The starting design is a 112-residue nanobody that lies against the helices of its target, an RNA polymerase sigma-70 region 2 domain-containing protein from a termite gut metagenome. The structures and binding effects described here are plausible, but all are computed rather than measured.

Target sequence: MNKPVEQNNIAKLIAEYQPRLKAFIRQRVSNKEDVEDILQDVFYQLIKAAENTLNPIEQVTAWLYKVTRNTTYQSWNNKT

Starting nanobody, numbered sequentially rather than by an antibody scheme: EVQLVESGGGLVQAGGSLRLSCVASGITSGMKDNAWYRQPPGNERDWVATIIKDVTFYADSVKGRFTVSRDNAKNTLYLQMNSLEPEDTATYYCWDYIRDIWGQGTLVTVSS

Predicted starting complex, target first:
Amino acid sequence: MNKPVEQNNIAKLIAEYQPRLKAFIRQRVSNKEDVEDILQDVFYQLIKAAENTLNPIEQVTAWLYKVTRNTTYQSWNNKT
Amino acid sequence: EVQLVESGGGLVQAGGSLRLSCVASGITSGMKDNAWYRQPPGNERDWVATIIKDVTFYADSVKGRFTVSRDNAKNTLYLQMNSLEPEDTATYYCWDYIRDIWGQGTLVTVSS
């Protein structure tokens, strides 16, 4: 039962994945405010992706970790 | 160290309006991205509204009646509630979901 991501589900996904994604980011990033900024960007991308009904998220866990890795890398490169 | 304190709840007649406030305090960078939840008496917490950056979105039951806004200079999140109905009766909670911090809640009672 894998349903497309909806706005009601976004709040639940944030609650479920927030600590897991934060821990994943902290493996690469030590500054607390940077970790929070990256996490904010990830959830912002989730919201924007959920608005796209043509390409719904089908594998949300894999999608979230992929976006988190990419966002962390981009944040790190912009500072170096 | 960040604390969230809700206020503005009270008793209001059906069709009326209330504005709730959620004030963040602490030594970190303040309020960023937040949600409003509500817990009707004897029921589970239900999602009401979320603000993240420039995006707001709402549960279907409140869409068109409730508006979330944020004043970053005051570290305050607002929930403007219009056209209130008895079914809106609940304790309303503010949540900072980046930091995973909840406020203590403010009670809203809508009488018919």
């Amino acid at each position: 039962m894998n349903k497309p991501v909806e706005q009601n589900n976004i709040a639940k996904l944030i609650a479920e994945y927030q600590p897991r994604l934060k821990a994943f980011i902290r493996q690469r990033v030590s500054n607390k405010e940077d970790v929070e900024d990256i996490l904010q960007d990830v959830f912002y991308q989730l919201i924007k992706a959920a608005e796209n009904t043509l390409n719904p998220i089908e594998q949300v866990t894999a999608w979230l970790y992929k976006v988190t890795r990419n966002t962390t890398y981009q944040s790190w490169n912009n500072k170096t | 160290e960040v604390q969230l304190v809700e206020s503005g709840g009270g008793l209001v007649q059906a069709g009326g309006s209330l504005r709730l406030s959620c004030v963040a305090s602490g030594i970190t960078s303040g309020m960023k991205d937040n949600a409003w939840y509500r817990q009707p008496p004897g029921n589970e917490r239900d999602w009401v509204a979320t603000i993240i950056k420039d995006v707001t979105f709402y549960a279907d039951s409140v869409k068109g009646r409730f508006t979330v806004s944020r004043d970053n200079a005051k570290n305050t999140l607002y929930l403007q509630m219009n056209s209130l109905e008895p079914e809106d009766t609940a304790t309303y909670y503010c949540w900072d979901y980046i930091r995973d911090i909840w406020g203590q809640g403010t009670l809203v009672t809508v009488s018919s």

The binder's Ile52 and Phe57 in CDR2, with Tyr97 and Ile98 in CDR3, cover a hydrophobic patch formed by target Ile10, Ile14, Leu39, Phe43, Tyr44 and Ile47. Beside it, binder Lys32, Lys53 and Arg99 form salt bridges to target Asp37, Asp41 and Glu36, respectively. Each candidate is made from, and compared with, the best design so far, called the parent sequence.

With R99Y, predicted affinity decreases sharply. Tyrosine cannot replace the charge that this CDR3 arginine offers target Glu36, a likely reason why the candidate has no reliable modelled position on the target.

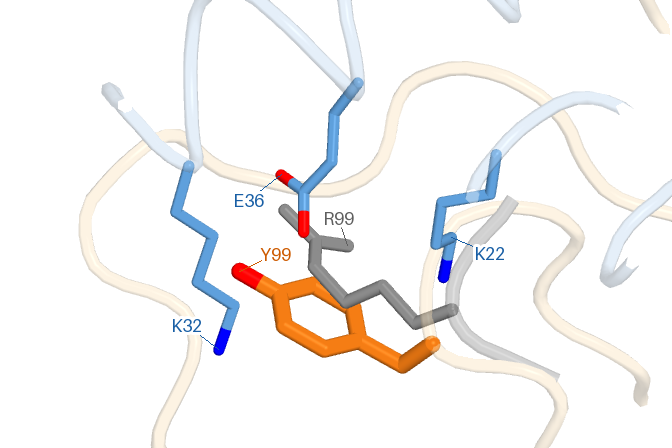
R99Y overlaid on the parent's pose, with the old side chain gray, the new one orange and target Lys22, Lys32 and Glu36 blue. These views use one predicted model apiece and draw its polar contacts as dashes; the text follows the consensus of the predictions, so the two can differ.

F57D/D100H is expected to be a weaker binder. Binder Phe57 rests against target Gln7, Ile10 and Ile47, whereas Asp100 only grazes target Gln18. A carboxylate probably suits those isoleucines poorly, but the new pose is uncertain and either mutation could contribute.

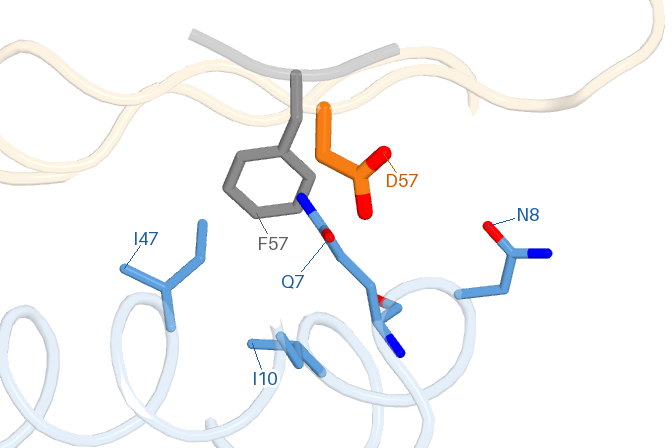
F57D near target Gln7, Ile10 and Ile47.

I52K/Y97S greatly decreases predicted affinity. It puts a charge where isoleucine meets target Phe43, Tyr44 and Ile47, and removes the ring covering target Ile14 and Phe43. Both mutations plausibly disrupt hydrophobic packing, and no clear pose emerges.

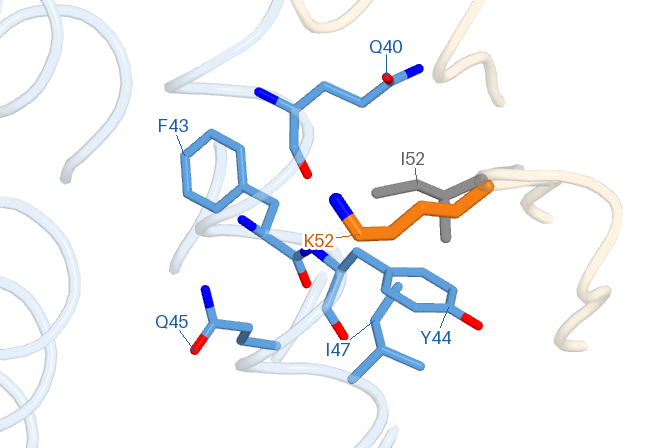
I52K overlaid on the parent's pose, near target Phe43, Tyr44 and Ile47.

Predicted affinity decreases with I52Y. The tyrosine hydrogen-bonds to the backbone of target Gln40 but gives up target Phe43, and binder Ile98 loses its backbone hydrogen bond to target Lys22. The larger ring may shift how the loops sit.

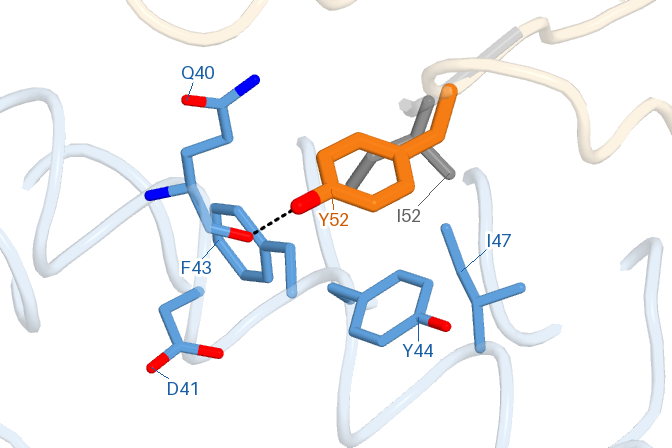
I52Y among target Gln40, Phe43, Tyr44 and Ile47.

K53R is expected to be a stronger binder and becomes the parent sequence. Arginine keeps the salt bridge to target Asp41 and the packing against target Tyr44, while letting go of Gln40. Its flat guanidinium group may suit an acid beside an aromatic ring better than lysine's amine does.

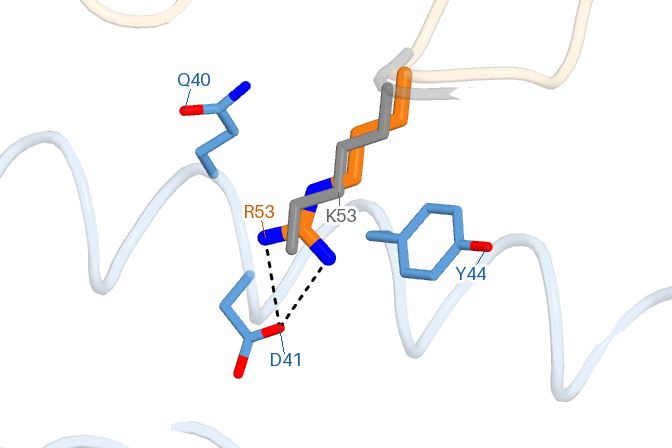
K53R beside target Gln40, Asp41 and Tyr44.

R99K leaves predicted affinity about the same, so arginine stays. Lysine preserves both the packing and the salt bridge with target Glu36, suggesting that either positive side chain will serve.

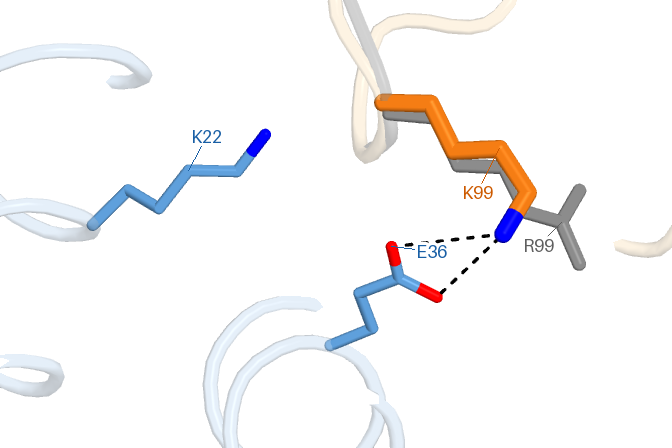
R99K with target Lys22 and Glu36.

R99S is expected to be a much weaker binder. Short, neutral serine cannot form the salt bridge to target Glu36, and the pose becomes uncertain. Large and small neutral residues both fare badly here, which points to charge as the requirement.

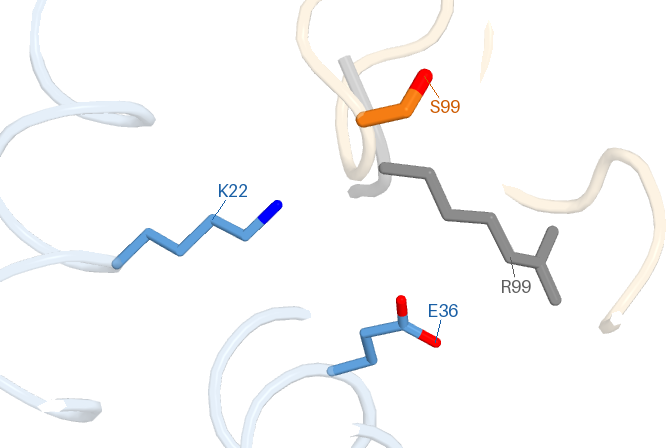
R99S with target Lys22 and Glu36.

K32Y makes little difference to predicted affinity and is not kept. In CDR1, a hydrogen bond replaces the salt bridge to target Asp37, and may compensate for it.

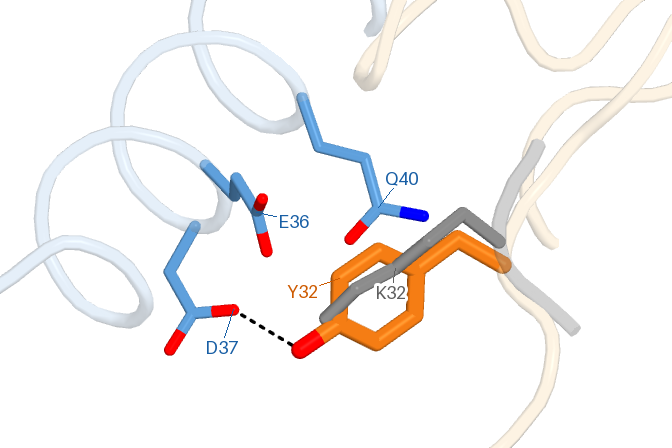
K32Y near target Glu36, Asp37 and Gln40.

With Y97F, predicted affinity increases, and the mutation joins the parent sequence. The ring still lies against target Ile14 and Phe43, and the backbone still bonds to target Gln18. With the contacts unchanged, one possible benefit is that a polar hydroxyl no longer sits near nonpolar side chains.

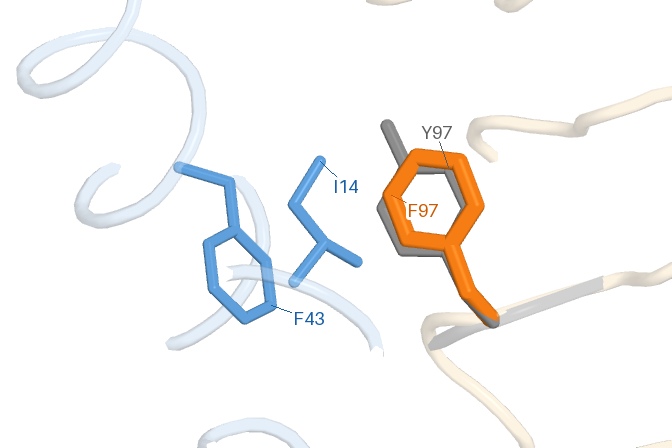
Y97F against target Ile14 and Phe43.

I52D causes a large decrease in predicted affinity. The contacts with target Phe43, Tyr44 and Ile47 give way to a poorly defined pose. Stripping water from a carboxylate is costly, and this hydrophobic patch probably offers little in return.

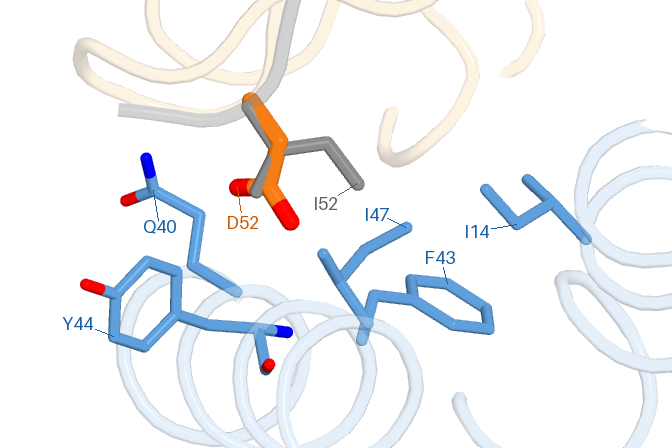
I52D overlaid on the parent's pose, near target Phe43, Tyr44 and Ile47.

T56P/A59P is expected to be a stronger binder, and both prolines are carried forward. Position 56 now brushes target Gln7, while position 59 loses a faint contact with target Asn8. Elsewhere, binder Lys32 gains a salt bridge to target Glu36, and binder Asp33 loses its hydrogen bond and packing with target Gln40. Proline restricts the backbone, so the benefit may come from shaping CDR2, though neither mutation can be credited alone.

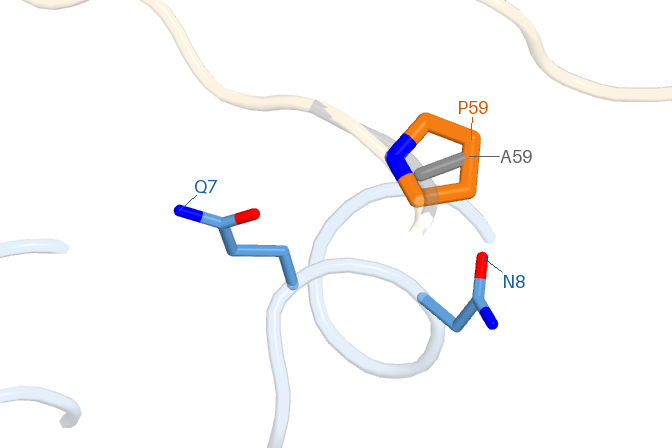
A59P near target Gln7 and Asn8.

For K32L/I52D, predicted affinity decreases steeply. Leucine removes the charge paired with target Glu36, aspartate again replaces the isoleucine on the hydrophobic patch, and no dependable pose results. Since I52D is very damaging by itself, this candidate says little about Leu32.

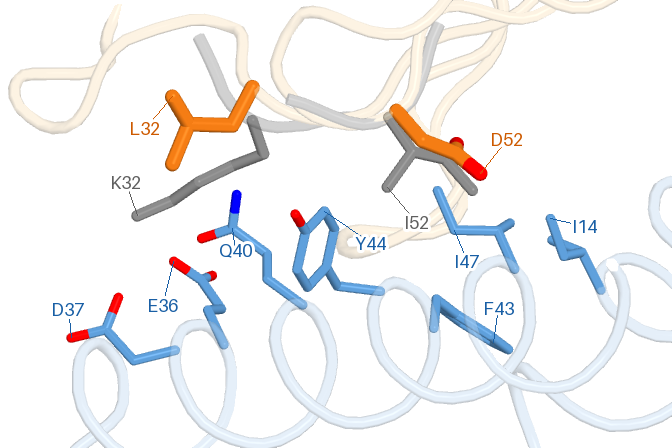
K32L/I52D overlaid on the parent's pose, near target Glu36, Gln40, Phe43 and Ile47.

Predicted affinity is essentially unchanged by I52V/F57W, and the parent sequence stands. The smaller valine loses target Phe43, while tryptophan keeps target Gln7 and Ile47 and adds Ile10 and Ala50. The two effects may cancel, or both may be small.

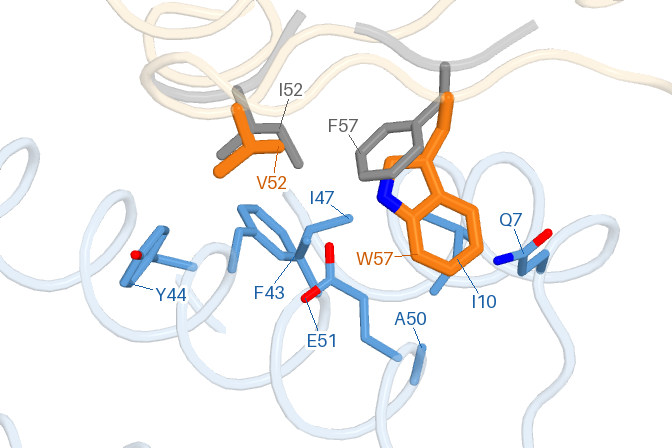
I52V/F57W among target Ile10, Phe43, Ile47 and Ala50.

D33A is expected to be a far weaker binder. Both aspartate and alanine only skim target Gln40, so the direct contact does not explain this. The effect may be indirect: despite some new packing elsewhere, binder Lys32 loses its salt bridge to target Glu36, and binder Ile52 leaves target Ile47. Asp33 perhaps helps hold CDR1 in shape.

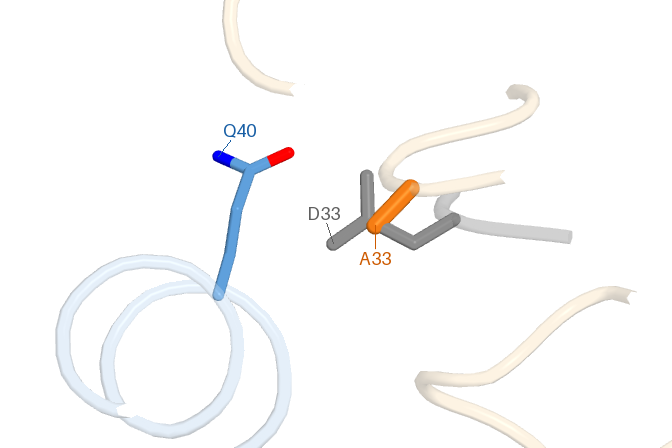
D33A beside target Gln40.

K32N decreases predicted affinity. Lysine lies along target Glu36 and Gln40 and pairs with the Glu36 charge, whereas asparagine offers only a hydrogen bond to Gln40. Neutral tyrosine is tolerated here in an earlier parent sequence, so reach or the surrounding mutations may matter as well as charge.

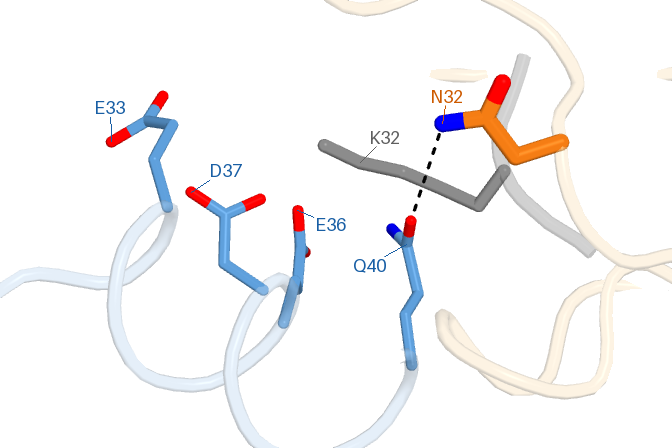
K32N near target Glu33, Glu36, Asp37 and Gln40.

The K32H/F57A candidate is expected to be a weaker binder. Histidine loses the salt bridge to target Glu36, and alanine keeps target Gln7 but no longer reaches Ile47. Either loss could outweigh the hydrogen bonds gained elsewhere to target Gln40 and Gln18.

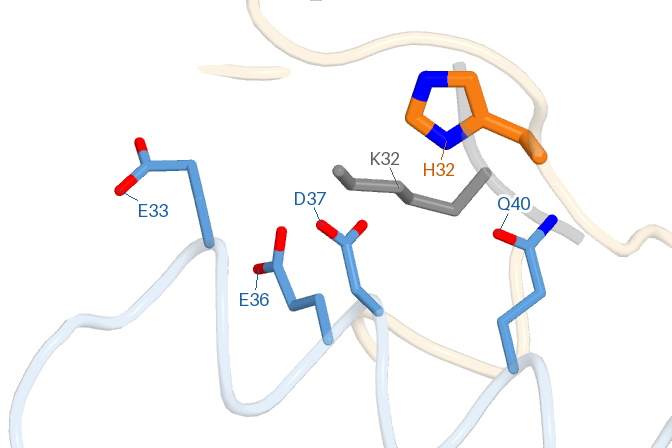
K32H near target Glu33, Glu36, Asp37 and Gln40.

Predicted affinity increases with N34M/F57L, and both mutations are kept. Leucine settles on target Ile10 instead of Gln7 and Ile47. Position 34 has no lasting target contact before or after, yet nearby binder Ser29 and Asp33 now engage target Glu33 and Gln40, while CDR3 gives up some contact with target Gln18. Methionine may reshape CDR1 from within, but its effect cannot be separated from leucine's.

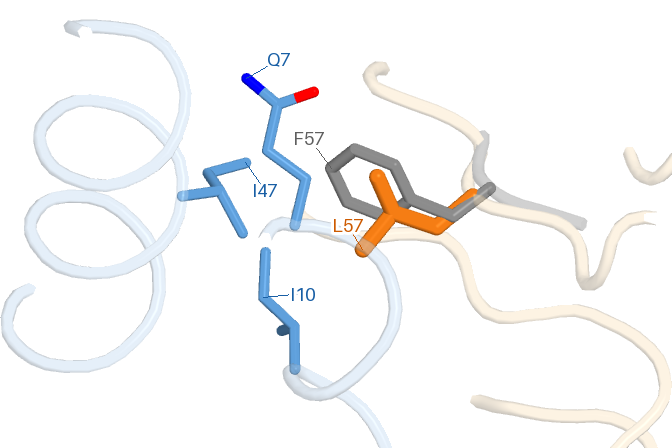
F57L near target Gln7, Ile10 and Ile47.

The best design overall carries N34M/K53R/T56P/F57L/A59P/Y97F and is expected to be a much stronger binder than the starting nanobody.

Final sequence: EVQLVESGGGLVQAGGSLRLSCVASGITSGMKDMAWYRQPPGNERDWVATIIRDVPLYPDSVKGRFTVSRDNAKNTLYLQMNSLEPEDTATYYCWDFIRDIWGQGTLVTVSS

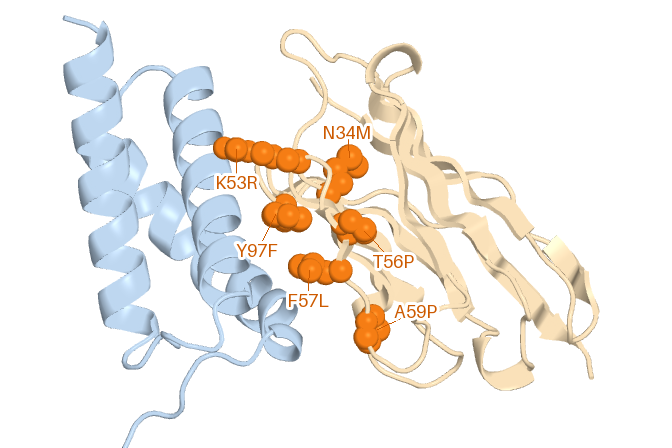
The final complex, with the target pale blue, the binder pale orange and side chains that differ from the start as orange spheres.

Against this target, the predictions favor a nonpolar center. Binder Ile52 covers target Phe43, Tyr44 and Ile47, binder Phe97 meets Ile14 and Phe43, and binder Ile98 meets Leu39 and Phe43. Position 52 seems to suit a compact aliphatic residue, 97 a ring without a hydroxyl, and 57 a sizeable hydrophobic residue, although 57 is only ever changed alongside another position. Binder Trp47 and Trp95, never varied, extend the interface over target Ala11 and Ala15.

Along the target's acidic edge, the predictions favor long, positive side chains: arginine at binder position 53 for Asp41, and lysine at 32 for Glu33 and Glu36. They also favor arginine or lysine at 99, even though its salt bridge is not among the final model's contacts. The supporting binder residues Asp33, Met34, Pro56 and Pro59 are worth keeping, the last three on the evidence of paired mutations only. The changes to avoid, by these predictions, are a charge or a bulky ring at 52, a neutral residue at 99, a short side chain at 32, and alanine at 33.